User: The target is a FliG C-terminal domain-containing protein from Paracoccaceae, possibly just one domain of it. What site does the nanobody cover?

Target: MSAQDESFADGVRKAIFTFAHIHERLNPRDVPKVLREVPQNDLVTALAAALPVPDSDEGRSAEFLLANMSQRMAATLRDEVETRGKVKMKDAESAMAAVVASLRDLVDAGEISLVTDDDEE

Starting nanobody: EVQLQASGGGLVQPGGSLRLSCAASGIDVDDYVMSWYRQAPGKQREVVATILFGDIPDYQDSVEGRFTISRDMAKNTVYLQMNSLKPEDTAVYFCNAEDYFPNGREYWGQGTQVTVSS

Modelled complex:
Amino acid sequence: MSAQDESFADGVRKAIFTFAHIHERLNPRDVPKVLREVPQNDLVTALAAALPVPDSDEGRSAEFLLANMSQRMAATLRDEVETRGKVKMKDAESAMAAVVASLRDLVDAGEISLVTDDDEE
Amino acid sequence: EVQLQASGGGLVQPGGSLRLSCAASGIDVDDYVMSWYRQAPGKQREVVATILFGDIPDYQDSVEGRFTISRDMAKNTVYLQMNSLKPEDTAVYFCNAEDYFPNGREYWGQGTQVTVSS
């Protein structure tokens, strides 16, 4: 990285946003806005894939989402996740991408802003 | 003013059917997590069915396959179709609307009595 601009590499990292980045990049107060827009079957599938791996960034993002919604909604989603059971990798990837797409739509519309390391400082 | 008007309860024989309605004013039912609860005499109120924003339903195990929650956004109304009713379904049924924000507003309708005679 010393030969290339660290600012360029950092800019690429900030431009790449995945489900794993949600717990660090999405403001807790904006979680309900995202959840309202995401296709709910995709939300359940993404959570079902991520919750079994709590020490991954995907797992942290799943718990983050559930911690920042109403108790009734969180309880309902956890029940649906339990019913869904184990999820195939391709379905998990598709569902996580759909959640991110809904989030990106809100960012593009100016409804929410993503947190960066610079903003946190 | 938010109001949830629950109706459609009554007396029915085992195996019968009832359809509960929850007509809302002051809120749009598609902006809330809508649920039906029930409370039998001497028991705690329990959730029976919930319908999320994307119309995905969730049911208590004891009613799954027999009850169907739905919403009609044109009428701003949530329904609970109850089929194959059993004596243990006897309770006062309540409609609930909850905001999806943590600590958001919650609204309750008046109860409607459902009695399934043995």
């Amino acid at each position: 990285m010393s030969a290339q601009d660290e600012s360029f590499a950092d800019g690429v990292r900030k431009a790449i946003f995945t489900f794993a980045h949600i717990h660090e990049r999405l403001n807790p107060r904006d979680v309900p806005k995202v959840l309202r827009e995401v296709p709910q079957n995709d939300l359940v599938t993404a959570l079902a894939a991520a919750l079994p791996v709590p020490d991954s960034d995907e797992g942290r993002s799943a718990e983050f989402l559930l911690a920042n919604m109403s108790q009734r909604m969180a309880a309902t989603l956890r029940d649906e996740v339990e019913t869904r059971g184990k999820v195939k990798m391709k379905d998990a990837e598709s569902a996580m991408a759909a959640v991110v797409a809904s989030l990106r739509d809100l960012v593009d519309a100016g409804e929410i802003s993503l947190v960066t390391d610079d903003d946190e400082e | 003013e938010v109001q949830l008007q629950a109706s459609g309860g009554g007396l029915v024989q085992p195996g019968g059917s009832l359809r509960l309605s929850c007509a809302a004013s002051g809120i749009d039912v598609d902006d809330y997590v809508m649920s039906w609860y029930r409370q039998a005499p001497g028991k705690q109120r329990e959730v029976v069915a919930t319908i999320l924003f994307g119309d995905i339903p969730d049911y208590q195990d004891s009613v799954e396959g027999r009850f169907t929650i739905s919403r009609d956004m044109a009428k701003n109304t949530v329904y609970l179709q109850m089929n194959s009713l059993k004596p243990e379904d006897t309770a006062v049924y309540f409609c609930n609307a909850e905001d999806y924000f943590p600590n958001g507003r919650e609204y309750w309708g008046q109860g409607t009595q459902v009695t399934v005679s043995s």

Advisor: A mostly helical surface, formed by target residues between Pro32 and Val44 and between Ala67 and Glu80, with Met69 and Ser70 in a loop. All structures and outcomes here are computed, not measured. Numbering is sequential along each chain and follows no antibody scheme.

User: What does Phe53Leu do in CDR2?

Advisor: It is predicted to bind more weakly than the start. The phenyl ring rests against target Arg36 and Met73, and the smaller leucine may cover them less well, though this design has no reliable pose to show it.

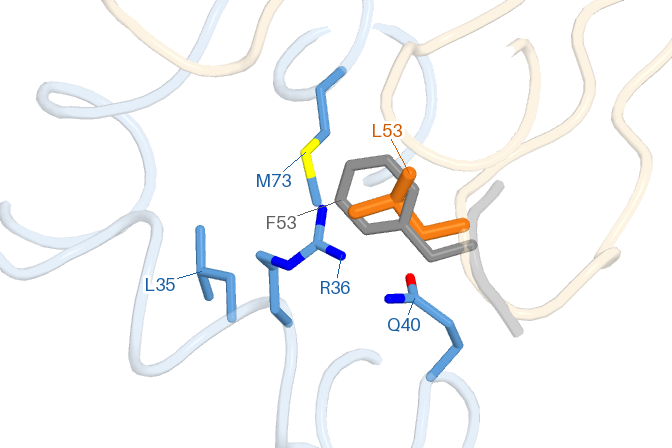
Phe53Leu near target Leu35, Arg36, Gln40 and Met73, with the old side chain gray, the new orange and target residues blue. Only one of the repeated predictions is pictured each time, with dashes for its possible hydrogen bonds; the discussion ignores those that don't recur across predictions.

User: And Asp31Trp + Tyr100Ala?

Advisor: Predicted binding is weaker. Asp31 in CDR1 forms a salt bridge with target Arg36, while Tyr100 in CDR3 lies against that arginine and shares a backbone hydrogen bond with target Ser70. Losing the charge or the phenol ring could matter, but the new arrangement is uncertain.

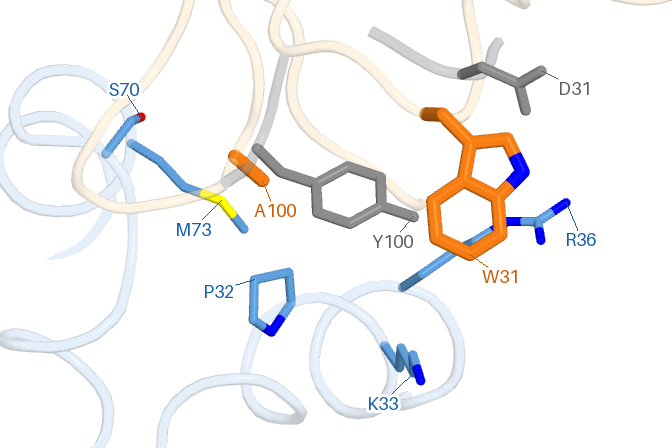
Asp31Trp + Tyr100Ala near target Pro32, Arg36 and Ser70.

User: What about Pro102Leu in CDR3?

Advisor: This too is predicted to bind more weakly. Proline sits against target Asn68 and Met69, and its rigid ring may hold the binder's loop in shape. Leucine cannot be placed with confidence.

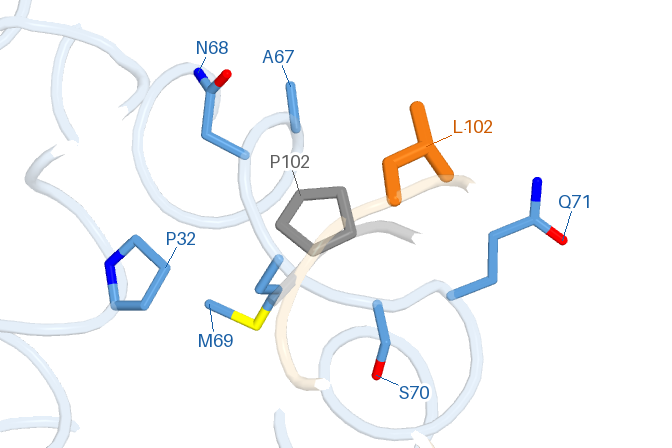
Pro102Leu beside target Asn68, Met69 and Ser70.

User: How does Phe53Val + Pro102Lys fare?

Advisor: The pair weakens predicted binding, so the start remains the working design. It shrinks the side chain facing target Arg36 and Met73 and replaces the proline at target Asn68 and Met69 with a flexible, charged residue. No dependable pose emerges, and either swap could be responsible.

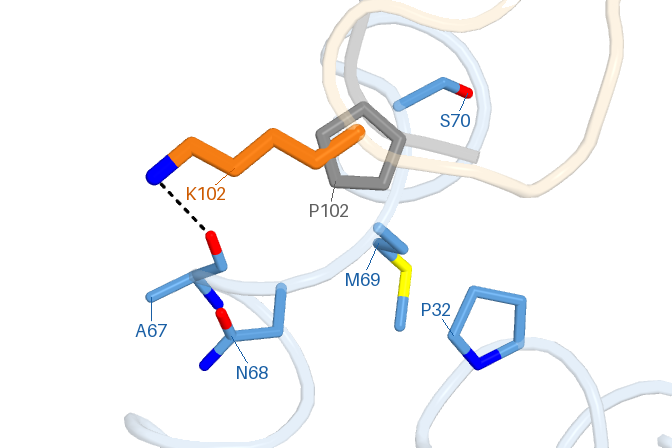
Pro102Lys beside target Asn68, Met69 and Ser70.

User: What happens with Asp58Ser in CDR2?

Advisor: It is predicted to bind more tightly and becomes the working design. Aspartate touches target Thr76 and Glu80, bringing its negative charge close to target Asp79 and Glu80. Neutral serine keeps the Thr76 contact, and binder Ile56 now reaches Glu80. Relief of charge repulsion is the likely reason.

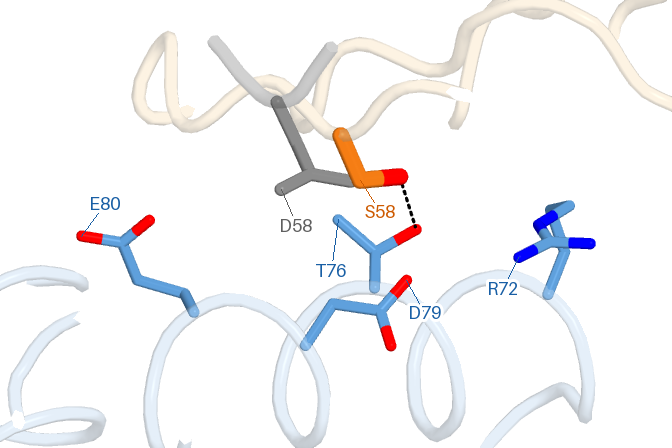
Asp58Ser with target Thr76, Asp79 and Glu80.

User: And Gly54Ser + Ser58Glu?

Advisor: Expected binding is far weaker, with no trustworthy pose. Replacing the serine on target Thr76 with glutamate probably restores the repulsion. Binder Gly54, whose backbone hydrogen-bonds to target Gln40, also changes and may contribute.

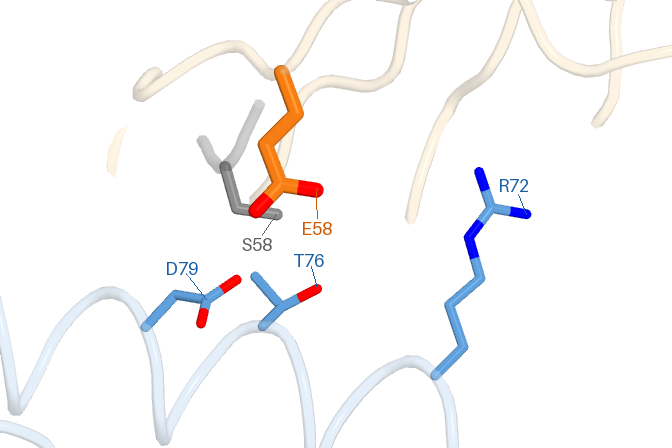
Ser58Glu with target Arg72, Thr76 and Asp79.

User: What does Gly54Glu do alone?

Advisor: The design is predicted to bind more weakly. In place of glycine's backbone bond to target Gln40, glutamate touches target Pro39 and Gln40 and hydrogen-bonds to the latter's backbone. However, binder Leu52, Ile56 and Ser58 lose target Met73, Glu80 and Thr76 respectively, suggesting that the local gain displaces the rest of CDR2 in this setting.

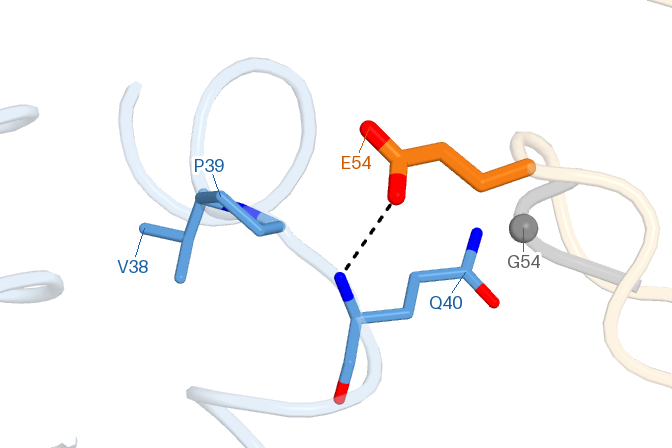
Gly54Glu next to target Val38, Pro39 and Gln40.

User: How about Asp30Tyr + Tyr100Gln?

Advisor: Weaker binding is predicted. In CDR1, Tyr30 reaches target Arg36, where aspartate has no lasting contact. Binder Gln100 keeps target Pro32 and the backbone bond to Ser70 but gives up Arg36. Hydrogen bonds to target Arg72 now come from binder Tyr37 and Glu98 instead of Thr50, and binder Phe53 and Gly54 lose target Gln40. The losses apparently outweigh the gains.

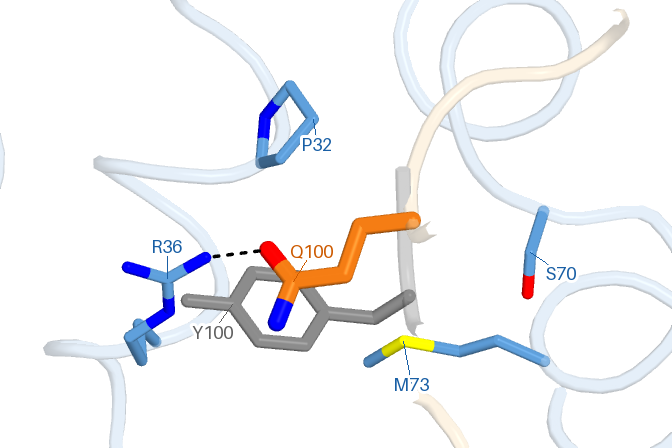
Tyr100Gln among target Pro32, Arg36, Ser70 and Met73.

User: And Ser58His?

Advisor: Predicted binding is essentially unchanged, so serine stays. Histidine keeps target Thr76, reaches Asp79 and hydrogen-bonds to Glu80. Binder Asp30 gains a salt bridge to target Arg36, and binder Glu98 replaces Thr50 in bonding to target Arg72. Meanwhile binder Leu52 and Phe53 lose target Leu77 and Gln40, which may cancel the benefit.

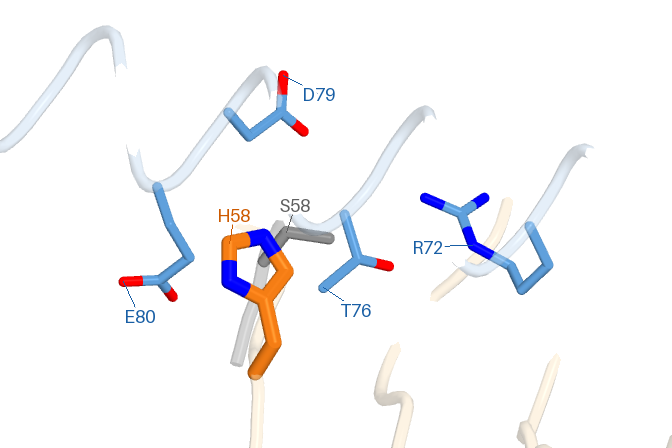
Ser58His with target Thr76, Asp79 and Glu80.

User: What comes of Leu52Ile + Glu98Val?

Advisor: This design is predicted to bind far more weakly. Leu52 in CDR2 nestles among target Gln40, Met73, Thr76 and Leu77, and Glu98 in CDR3 meets target Ser70. With no reliable structure for the new design, contacts cannot explain the drop.

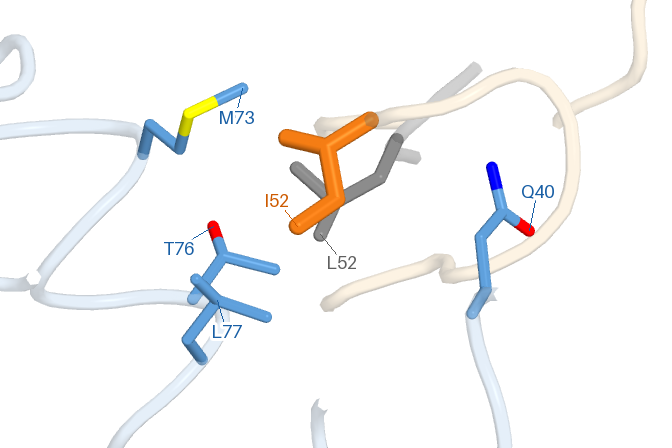
Leu52Ile among target Gln40, Met73, Thr76 and Leu77.

User: And Leu52Ile + Phe101Ile?

Advisor: Tighter binding is predicted, and both swaps enter the working design. Binder Ile52 keeps target Met73, Thr76 and Leu77 but leaves Gln40, while Ile101 in CDR3 rests on target Pro32 as phenylalanine does. Both suit these largely nonpolar surfaces, though the contacts do not explain the gain. Since Ile52 is tolerated here, Glu98Val becomes the likelier cause of the previous drop.

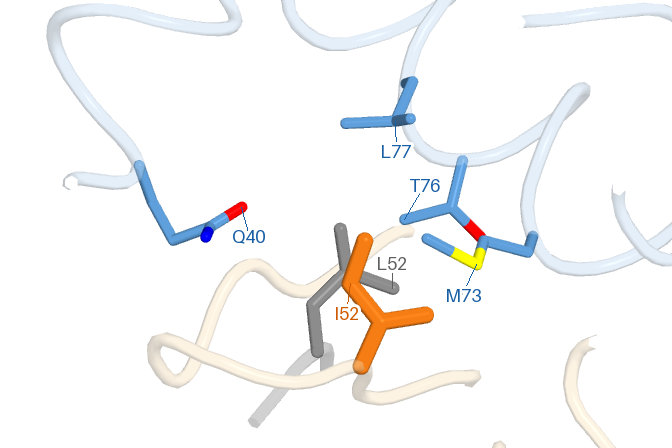
Leu52Ile facing target Gln40, Met73, Thr76 and Leu77.

User: What about Thr50Ile + Asp99Gly + Tyr100Asn + Ile101Thr?

Advisor: Predicted binding falls sharply, and the pose is unresolved. In the working design, Thr50 hydrogen-bonds to target Arg72, Asp99 grazes target Ser70, Tyr100 covers target Pro32, Arg36 and Met73, and Ile101 meets target Pro32. The swaps remove a hydroxyl from CDR2 and much of CDR3's nonpolar bulk, so several causes are plausible.

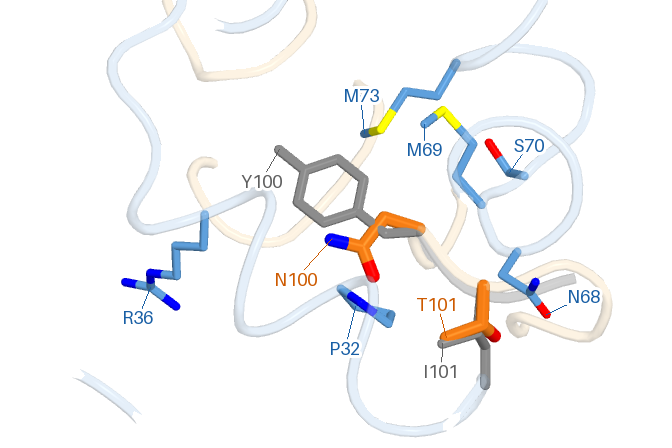
Tyr100Asn + Ile101Thr near target Pro32, Arg36, Ser70 and Met73.

User: And Thr50Ile by itself?

Advisor: It is predicted to bind far more weakly, so this swap alone suffices for a large loss. Isoleucine is bulkier and lacks the hydroxyl available to target Arg72. Either difference may matter, as no credible pose separates them.

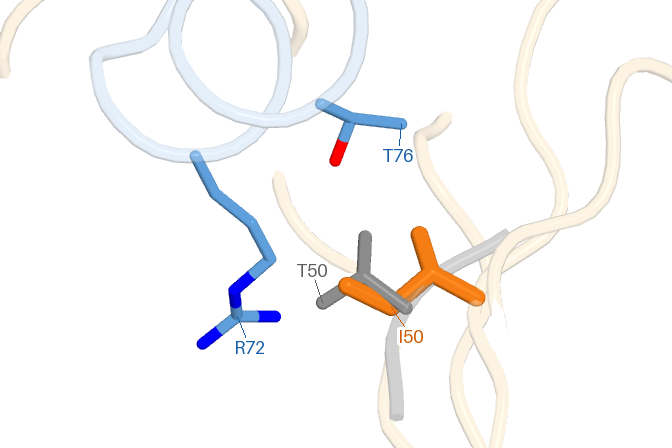
Thr50Ile beside target Arg72 and Thr76.

User: How does Thr50Arg + Ile101Val do?

Advisor: Much weaker binding is predicted, without a settled pose. Arginine would put a long, positive side chain where threonine bonds to the positive target Arg72, and valine trims the contact with target Pro32. Given Thr50Ile, position 50 is the stronger suspect.

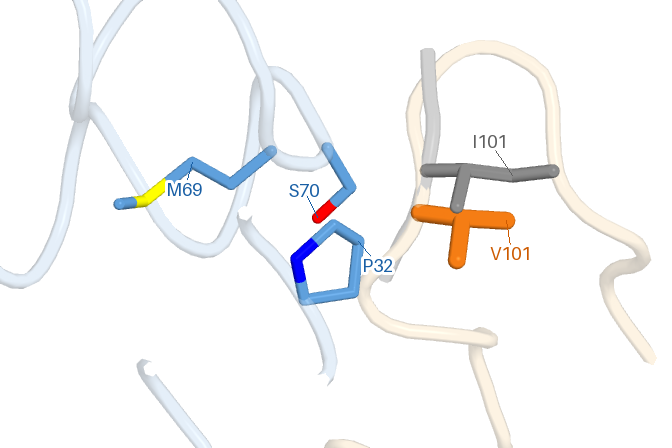
Ile101Val near target Pro32, Met69 and Ser70.

User: What does Phe53Leu + Gly54Glu do?

Advisor: The pair is predicted to bind more tightly and is carried forward. Leucine keeps phenylalanine's contacts with target Gln40 and Met73 but loses Leu43. Glycine only brushes target Gln40 at this stage, whereas Glu54 lies against it and makes a backbone hydrogen bond. Binder Asp55 now bonds to Gln40 too. Binder Thr50 trades its hydrogen bond to target Arg72 for packing, and Glu98 loses one to target Ser70.

Each swap alone lowers predicted binding in an earlier design, so their value seems to depend on each other or on the swaps adopted since.

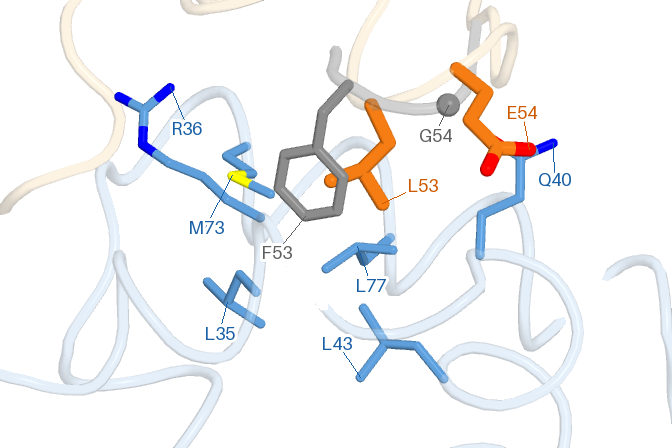
Phe53Leu + Gly54Glu near target Gln40, Leu43 and Met73.

User: And Asp30Ser + Asp31Arg + Pro57Thr + Ser58Met?

Advisor: Modelled binding tightens, making this the working design. Binder Met58 gives up serine's hydrogen bond to target Thr76 but stretches along target Ala75, Thr76 and Asp79 without adding charge. Binder position 57 still only skims that helix, and position 30 makes no stable contact. Binder Arg31 replaces a backbone bond to target Arg36 with packing, despite their like charges. Methionine's broader contact may drive the gain, but no design isolates it.

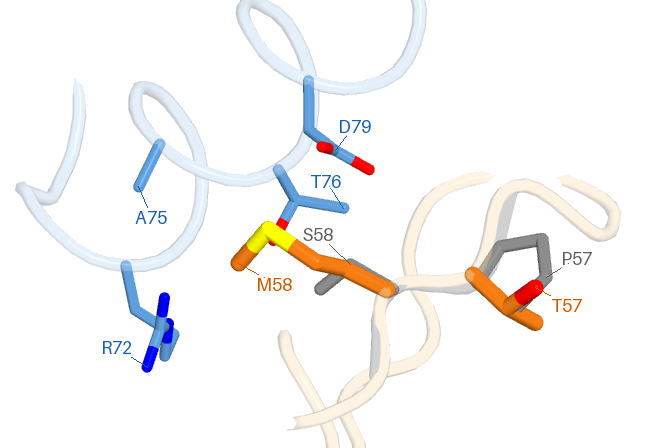
Pro57Thr + Ser58Met with target Ala75, Thr76 and Asp79.

User: What about Leu53Ile?

Advisor: It is predicted to bind far more weakly. Leucine presses on target Gln40 and Met73, whereas isoleucine scarcely reaches target Arg36 and Gln40. The two are the same size, so branching nearer the backbone probably spoils the fit.

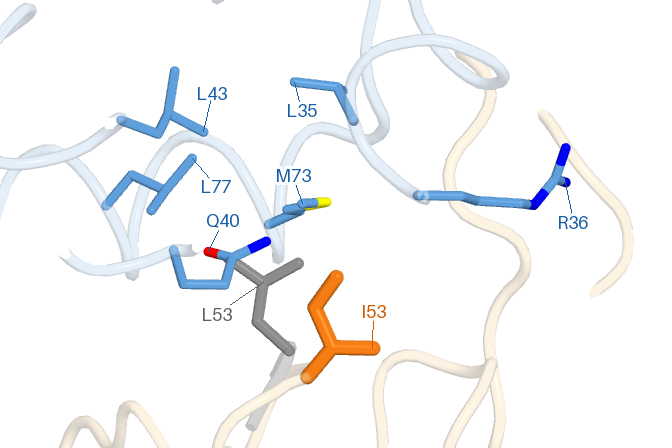
Leu53Ile near target Arg36, Gln40 and Met73.

User: Which design is best overall?

Advisor: The one carrying Asp30Ser + Asp31Arg + Leu52Ile + Phe53Leu + Gly54Glu + Pro57Thr + Asp58Met + Phe101Ile. It is predicted to bind far more tightly than the start, with a confidently modelled interface.

Final nanobody: EVQLQASGGGLVQPGGSLRLSCAASGIDVSRYVMSWYRQAPGKQREVVATIILEDITMYQDSVEGRFTISRDMAKNTVYLQMNSLKPEDTAVYFCNAEDYIPNGREYWGQGTQVTVSS

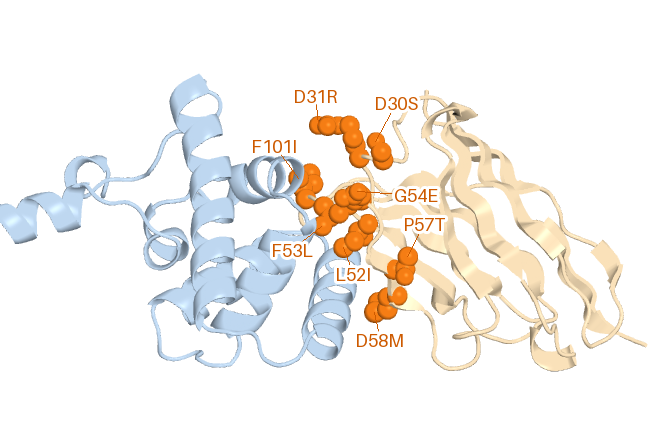
The whole final complex, with the target pale blue, the binder pale orange and side chains that differ from the start as orange spheres.

User: What does this target want from a binder?

Advisor: The predictions favor an interface carried by CDR2 and CDR3. In CDR2, they favor nonpolar Ile52 and Leu53 around target Met73, with Glu54 and Asp55 hydrogen-bonding to target Gln40. Leu53 and Glu54 are best taken together. Small, polar Thr50 suits target Arg72, and an uncharged residue at 58, such as serine or methionine, suits the acidic target Asp79 and Glu80.

In CDR3, they favor Glu98 by target Ser70, Asp99 in a salt bridge with target Arg36, aromatic Tyr100 across target Leu35, Arg36 and Met73, nonpolar Ile101 on target Pro32, and Pro102 against target Asn68 and Met69.

They argue against negative charge at binder position 58, bulkier residues at 50, isoleucine at 53 and replacing Pro102. Replacing Glu98 or Tyr100 also looks unfavorable, though that evidence comes only from combined swaps.